# An antibody Fv against an archaeal DtxR family repressor

The target was an archaeal protein of the DtxR family of metal-dependent repressors.

Target sequence: MKTSEDREKYLESIDHFIREHGYARPLEIAEFLRVTPASVSQMLTKLSNDGLINYQKYRGMTISEKGMKVLENLNKKESSIYDLLKMVGCDEATAKEKACFFEHFIDDDLAEKFRNFTAKLKESKIDLPA

Starting Fv: VH: EVQLVESGGGLIQPGGSLRLSCVVSGFTISDYWMSWIRQAPGKGLEWVSVIDIEGNISYADSVKGRFTISRDSSQNTLYLQMNSLRAEDTAVYYCARLDDEESAWGQGTLVTVSS VL: DIQMTQSPSPLSASVGDRVTITCQASQDINIKLNWYQQKPGKAPKLLIHDASNLQAGVPSRFSGSGSGTDFTFTISSLQPEDIATYYCQQDLAFPFTFGGGTKVEIK

Here is the predicted structure of the unmutated complex.
């Protein structure tokens, strides 16, 4: 697990547990992502060295300002894909699932194009598929 | 100044019970992972139990069901309740504050389990 | 359980010698390995965390390295005050397990 996609998934997992419990524990991350404790340790160290999290085993972990910017960008990408999927007629569950999946595969330029396109459609009041 | 002072050790017969205490000063006990580690005479170190900041607890298999770790934040004290003691529980018991940068250990208290 | 195997044990060396202690984990522990020093009649003292990070106040002659399963602890120039038993310990997963210890003695 060595791609930017893997780092993004870990960062999202950490954010999830911090929001749900007020803390993130390596064992819970391991269970959630279905990876070994050693793999979690390796990635947490990498994220800390890259400045995306602050991590000490006995003090817990927090997401740095840099890490929060990565998460904000992922949320923007997810929102742009979600909006598009809803406009083409996807139901709520499908739109959420697929937006979450696709956000790791689009770059900032493409996400911006999706946002601009959906904004233009809303202004034009064009009838959309049912 | 950070200090950890264990007490409650002594001589006890197999099957008996003891409660160890560790009074800490210089820090708030609930802000750190706190642990018990033991060392049988002339032997190596063995981890016994830990309570983390969130109150989650883990035990070594050799003591599960017999030992209970707890803390009292109002008295800044860590406890180890030891029940159904066995000869192999004979050891010096250390109280420790676990931290990558601010690790601290007490001087230990001796528990001897002998008939 | 993750077993930790230390060698050598015991170790005799002269003042000024380079001393090397190895520690092997039974499975991958990444860098989650600590080194402790215990002098006779005293509590253990943490010297190194996460394989290579020296505690504050620990002399620079002490060092650690390794990752995965194989780890090394080195005293670059043995001093009389370094007579002690040294333990490795993994803190990746419960139970936190210690090596058997290496008693370092002066010849």
């Amino acid at each position: 697990m060595k791609t930017s996609e893997d780092r993004e998934k870990y960062l999202e997992s950490i954010d999830h547990f911090i929001r749900e419990h007020g803390y993130a524990r390596p064992l819970e991350i391991a269970e959630f992502l279905r990876v070994t404790p050693a793999s979690v340790s390796q990635m947490l160290t990498k994220l800390s060295n890259d400045g995306l999290i602050n991590y000490q085993k006995y003090r817990g972990m927090t997401i740095s300002e840099k890490g929060m910017k990565v998460l904000e960008n992922l949320n923007k990408k997810e929102s742009s894909i979600y909006d598009l999927l809803k406009m083409v007629g996807c139901d709520e569950a499908t739109a959420k699932e697929k937006a979450c999946f696709f956000e790791h595969f689009i770059d900032d330029d493409l996400a911006e194009k999706f946002r601009n396109f959906t904004a233009k459609l809303k202004e034009s009041k064009i009838d959309l598929p049912a | 100044e950070v200090q950890l002072v264990e007490s409650g050790g002594g001589l006890i017969q197999p099957g008996g019970s003891l409660r160890l205490s560790c009074v800490v000063s210089g820090f708030t006990i609930s802000d750190y992972w706190m642990s018990w580690i033991r060392q049988a005479p002339g032997k190596g170190l063995e981890w016994v139990s830990v309570i983390d900041i969130e109150g989650n607890i883990s035990y070594a298999d050799s003591v599960k069901g017999r030992f209970t770790i707890s803390r009292d934040s109002s008295q800044n004290t860590l406890y180890l309740q030891m029940n159904s003691l066995r000869a192999e529980d004979t050891a010096v018991y250390y109280c420790a504050r676990l931290d990558d940068e601010e690790s601290a250990w007490g001087q230990g208290t001796l528990v001897t389990v002998s008939s | 359980d993750i077993q930790m195997t230390q060698s050598p044990s015991p170790l005799s060396a002269s003042v000024g010698d380079r001393v090397t202690i190895t520690c092997q984990a039974s499975q991958d522990i990444n860098i989650k390995l600590n080194w402790y020093q215990q002098k006779p009649g005293k509590a253990p003292k943490l010297l190194i965390h996460d394989a290579s990070n020296l505690q504050a106040g620990v002399p620079s002659r002490f060092s650690g390295s390794g990752s995965g399963t194989d780890f090394t602890f080195t005293i670059s120039s043995l001093q009389p005050e370094d007579i002690a038993t040294y333990y490795c310990q993994q803190d990746l997963a419960f139970p936190f397990t210690f090596g058997g210890g290496t008693k370092v003695e002066i010849k």

The site combined helical residues (Leu27, Pro37, Ala38, Ser41, Gln42, Thr45), loop residues (Tyr23, Arg25, Lys57, Tyr58) and Arg59 on a strand. Numbering is sequential along each chain; antibody residues carry VH or VL, and unprefixed residues are the target's.

All structures and binding effects described here were computed, not measured. Each variant was built on and compared with the reference, the best design up to that point.

## The helical face and the Tyr58 loop

The first variant was VL K32M + L92W. VL Lys32 had grazed Ser41, Tyr55 and Lys57, while VL Leu92 rested against Pro37 and Ala38. It scored below the reference and could not be placed reliably. Tryptophan may have been too bulky for this helical surface.

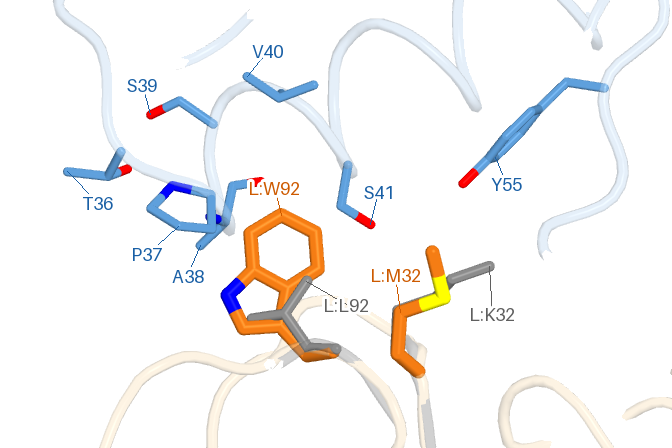
VL K32M + L92W overlaid on the reference pose near Pro37, Ala38 and Ser41, with old side chains gray, new ones orange and target residues blue. Only one of the repeated predictions is pictured each time, with dashes for its possible hydrogen bonds; the text counts only contacts that most of the models share.

In VH E54Y + VL D91G, the mutations replaced VH Glu54, which lay against Tyr23, and VL Asp91, which hydrogen-bonded to Lys57 and Tyr58. The predicted loss was large, and the binding mode uncertain. Glycine cannot make side-chain bonds and loosens the backbone, a plausible but unisolated cause.

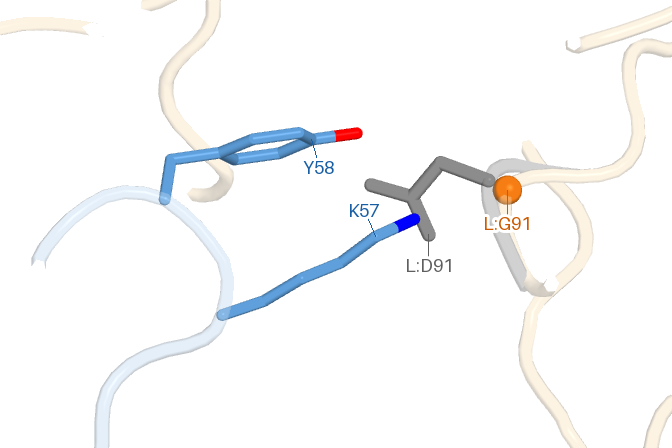
VL D91G beside Lys57 and Tyr58.

VH L98F + D99S + VL N30T altered three contacts: VH Leu98 against Tyr58, the salt bridge from VH Asp99 to Arg59, and the hydrogen bond from VL Asn30 to Ser41. The modelled interaction became much weaker, with no dependable geometry. Removing a charge partner of Arg59 or crowding Tyr58 could each have contributed.

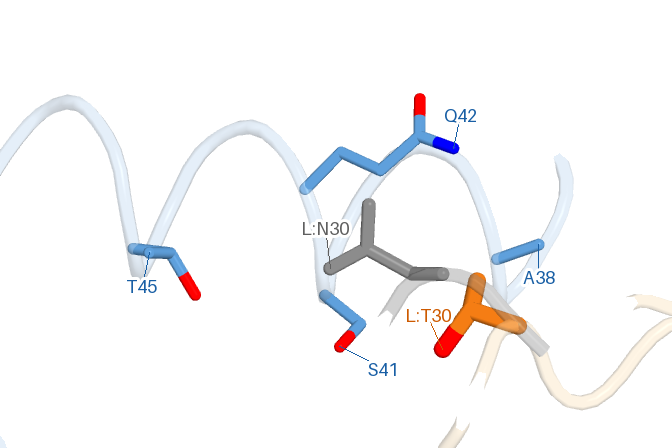
VL N30T near Ala38, Ser41, Gln42 and Thr45.

Next came VH E54G + L98I + VL F96I. VH Glu54 had touched Tyr23, VH Leu98 had touched Tyr58, and VL Phe96 had met both Lys57 and Tyr58. This variant was far inferior by the score, and its placement was unresolved. Losing a side chain at Tyr23 and a ring at Tyr58 may have removed too much contact surface.

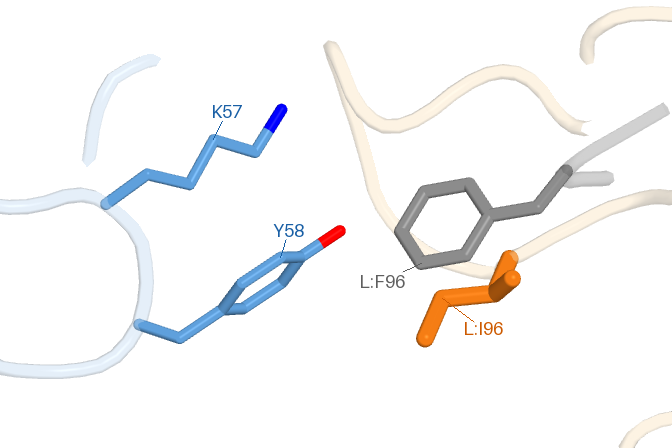
VL F96I beside Lys57 and Tyr58.

VH I53R + VL L92Y replaced VH Ile53, at the fringe of Tyr58, and VL Leu92, over Pro37 and Ala38. It was expected to reduce affinity sharply, and no trustworthy complex emerged. A second aromatic at VL 92 reinforced the suspicion of limited room, although the arginine could also have been responsible.

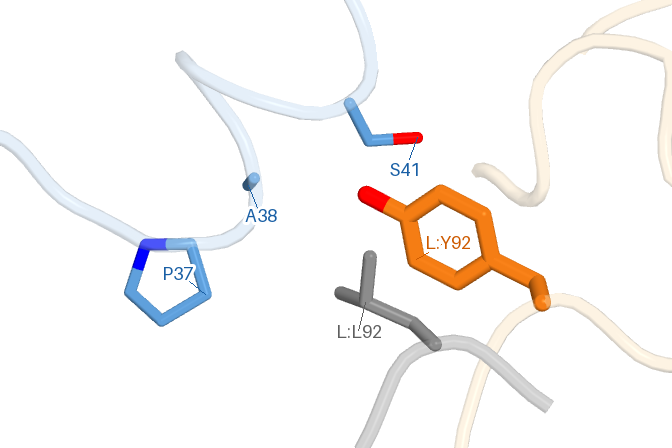
VL L92Y near Pro37, Ala38 and Ser41.

VH L98V + VL A93T shortened a residue touching Tyr58 and enlarged VL Ala93, which had no stable partner. The result was a predicted gain, and this became the reference. VH Val98 still met Tyr58, while VL Thr93 reached Leu27 and Pro37. VL Phe94 also gained Leu27 and VL Asn30 gained Ala38, though VL Phe96 left Lys57. Broader coverage of the nonpolar helical residues was a likely benefit.

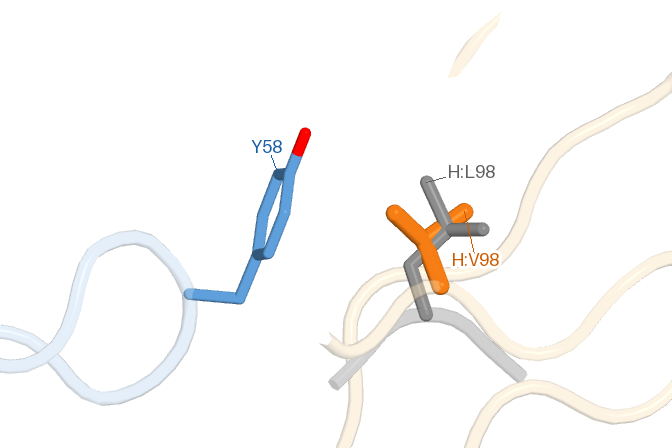
VH L98V beside Tyr58.

## Ser41, Lys57 and their surroundings

VH E54Q + VL N30F neutralized the neighbor of Tyr23 and replaced VL Asn30, which had touched Ala38 and Gln42 and hydrogen-bonded to Ser41. The pair scored above the reference and was carried forward. VH Gln54 kept Tyr23, and VL Phe30 lay across Ser41 and Gln42 without the hydrogen bond. Surface covered by the ring may have compensated, but neither mutation was tested alone.

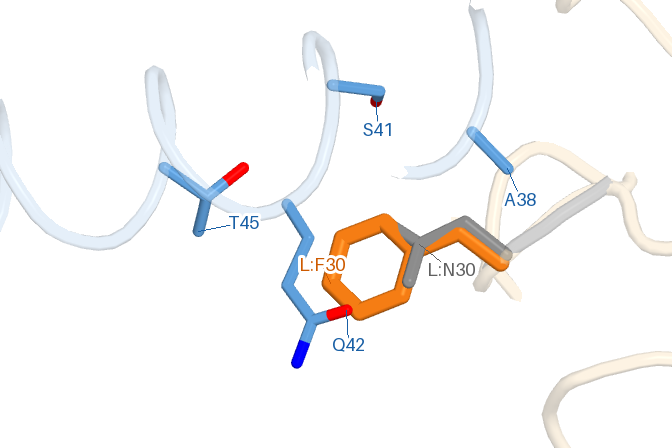
VL N30F near Ala38, Ser41, Gln42 and Thr45.

VH D100G + VL F30S + F96V trimmed VH Asp100 and VL Phe96, both adjoining Tyr58, and VL Phe30, on Ser41 and Gln42. A large predicted loss followed, with no reliable orientation. Shrinking three contacting residues together probably left too little complementary surface.

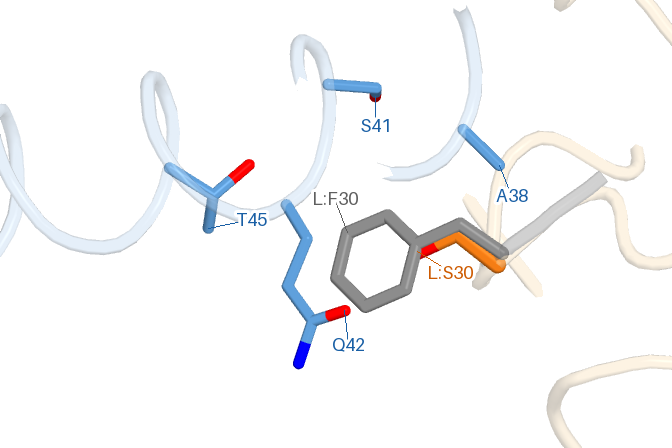
VL F30S overlaid on the reference pose near Ala38, Ser41, Gln42 and Thr45.

VL F30N + K32S took the ring off Ser41 and Gln42 and removed VL Lys32 from the margin of Ser41 and Lys57. The variant scored level with the reference, which was retained. VL Asn30 recovered Ala38 and its bond to Ser41, VL Ser32 remained peripheral, and VL Asp50 and VL Asp91 formed salt bridges with Lys57. Removing a nearby positive charge may have favored these pairings and offset loss of the ring.

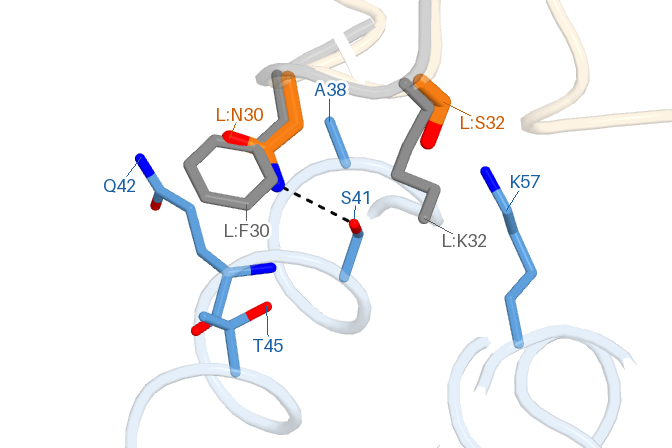
VL F30N + K32S near Ser41, Gln42 and Lys57.

VH D100L + VL K32D + L92V changed VH Asp100 at Tyr58, the marginal VL Lys32, and VL Leu92 at Pro37 and Ala38. It was expected to enhance affinity and became the reference. VL Asp32 hydrogen-bonded to Ser41 and, along with VL Asp91, formed a salt bridge with Lys57. VH Leu100 spanned Lys57 and Tyr58, VL Val92 kept both partners, and VL Phe30 gained Ala38. Replacing like charge with opposite charge beside Lys57 offered the simplest explanation.

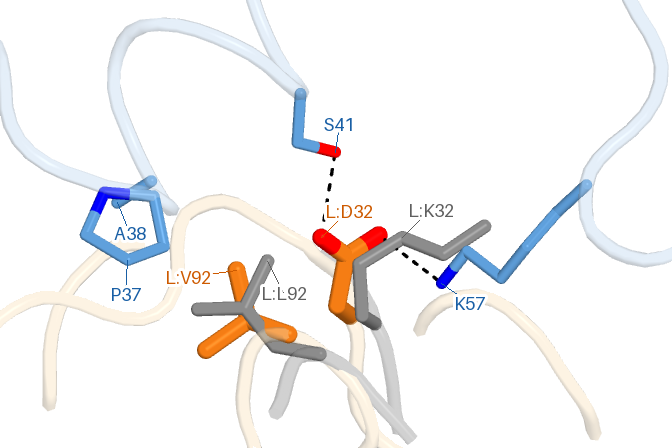
VL K32D + L92V near Pro37, Ala38, Ser41 and Lys57.

## The VH contacts from Tyr58 to Tyr23

VH V98I + L100Y + VL D28E enlarged VH Val98 at Tyr58, VH Leu100 at Lys57 and Tyr58, and VL Asp28 at Ala38. The modelled interaction was essentially unchanged, so the reference stood. All three kept their partners; VH Glu101 gained a salt bridge with Arg59, while VL Phe30 lost Ala38. Isoleucine was evidently tolerable at VH 98 here, pointing toward its companion mutations in the earlier loss.

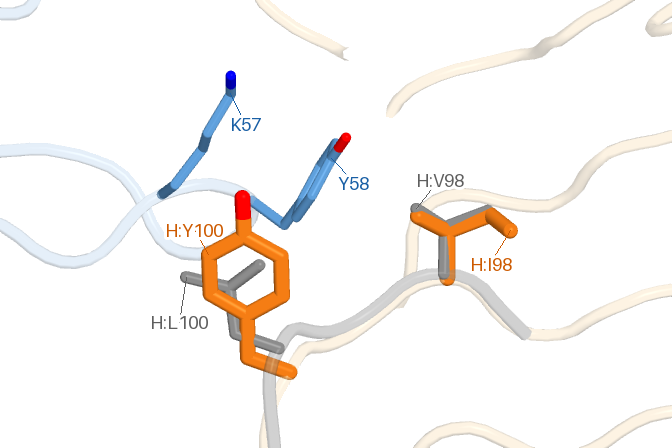
VH V98I + L100Y beside Lys57 and Tyr58.

In VH Q54R + VL I29L + D50N, VH Gln54 had touched Tyr23, VL Ile29 had only brushed Ala38, and VL Asp50 had lacked a persistent partner. Predicted affinity held steady, and the mutations were not kept. Contacts stayed the same, suggesting that Tyr23 accepted a long, flexible side chain of varying charge.

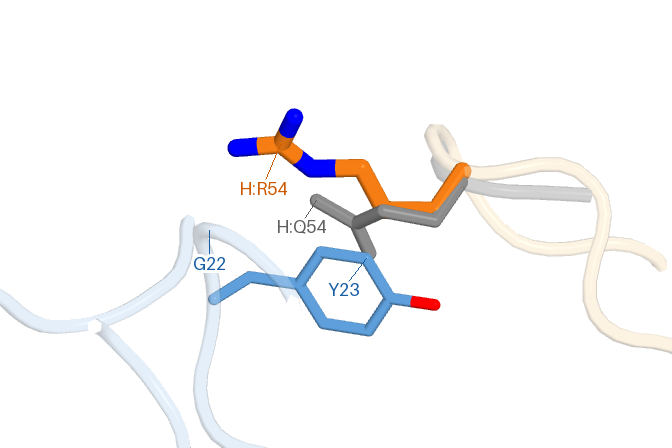
VH Q54R beside Gly22 and Tyr23.

VH L100D + VL F96W replaced the leucine spanning Lys57 and Tyr58 and the phenylalanine against Tyr58. Neither superior nor inferior by the score, it left the reference in place. VH Asp100 touched only Tyr58, and VL Trp96 preserved the aromatic contact. Unless the tryptophan masked a loss, the earlier gain had owed more to VL K32D + L92V than to VH Leu100.

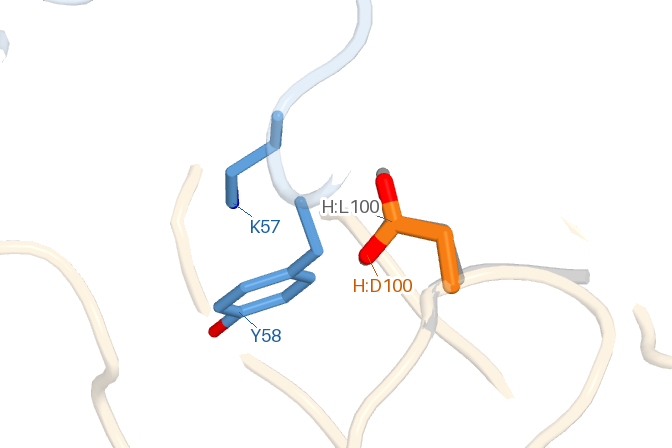
VH L100D beside Lys57 and Tyr58.

VH D52E + N56W altered two partners of Arg25: VH Asp52, through a salt bridge, and VH Asn56, through packing. No appreciable predicted change resulted, and the reference remained. VH Glu52 kept the bridge, while VH Trp56 contacted Tyr23, Arg25 and Glu28 and hydrogen-bonded to Tyr23. Why this wider contact brought no advantage was unclear.

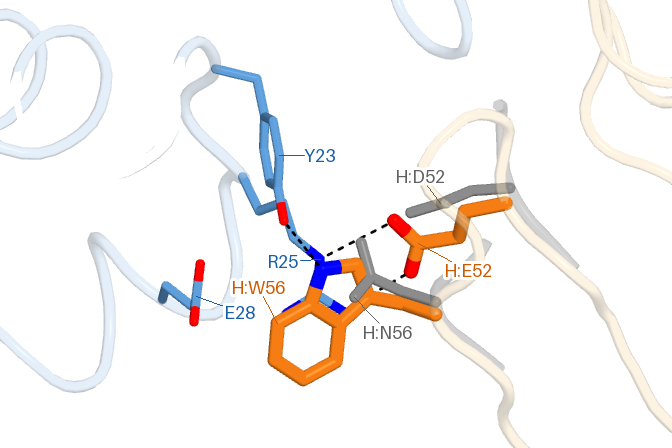
VH D52E + N56W near Tyr23, Arg25 and Glu28.

## The whole interface

The best design carried VH E54Q + L98V + D100L and VL N30F + K32D + L92V + A93T. It scored far above the start, with a confidently modelled interface.

Final Fv: VH: EVQLVESGGGLIQPGGSLRLSCVVSGFTISDYWMSWIRQAPGKGLEWVSVIDIQGNISYADSVKGRFTISRDSSQNTLYLQMNSLRAEDTAVYYCARVDLEESAWGQGTLVTVSS VL: DIQMTQSPSPLSASVGDRVTITCQASQDIFIDLNWYQQKPGKAPKLLIHDASNLQAGVPSRFSGSGSGTDFTFTISSLQPEDIATYYCQQDVTFPFTFGGGTKVEIK

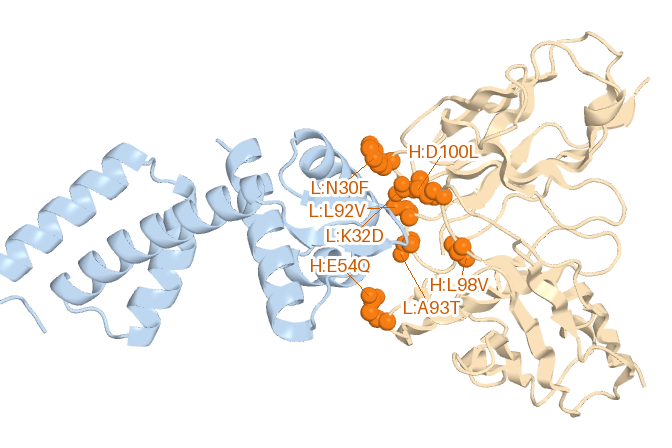
The final complex, with the target pale blue, the Fv pale orange and side chains differing from the start as orange spheres.

The predictions favored acidic partners for the target's basic residues: VL Asp32 and VL Asp91 for Lys57, VH Asp99 and VH Glu102 for Arg59, and either acid at VH 52 for Arg25. Tyr58 suited a surround of VH Trp33, an aliphatic residue at VH 98 and an aromatic at VL 96, with more freedom at VH 100. The helices suited compact VL Val92 and VL Thr93, flanked by VL Phe94 and by phenylalanine or asparagine at VL 30. Tyr23 accepted a long polar side chain at VH 54.

Although the mutations were always tested in combination, the predictions argued against aromatics at VL 92, a positive charge at VL 32, loss of the ring at VL 96, removal of the acids facing Lys57 and Arg59, and glycine at contact positions.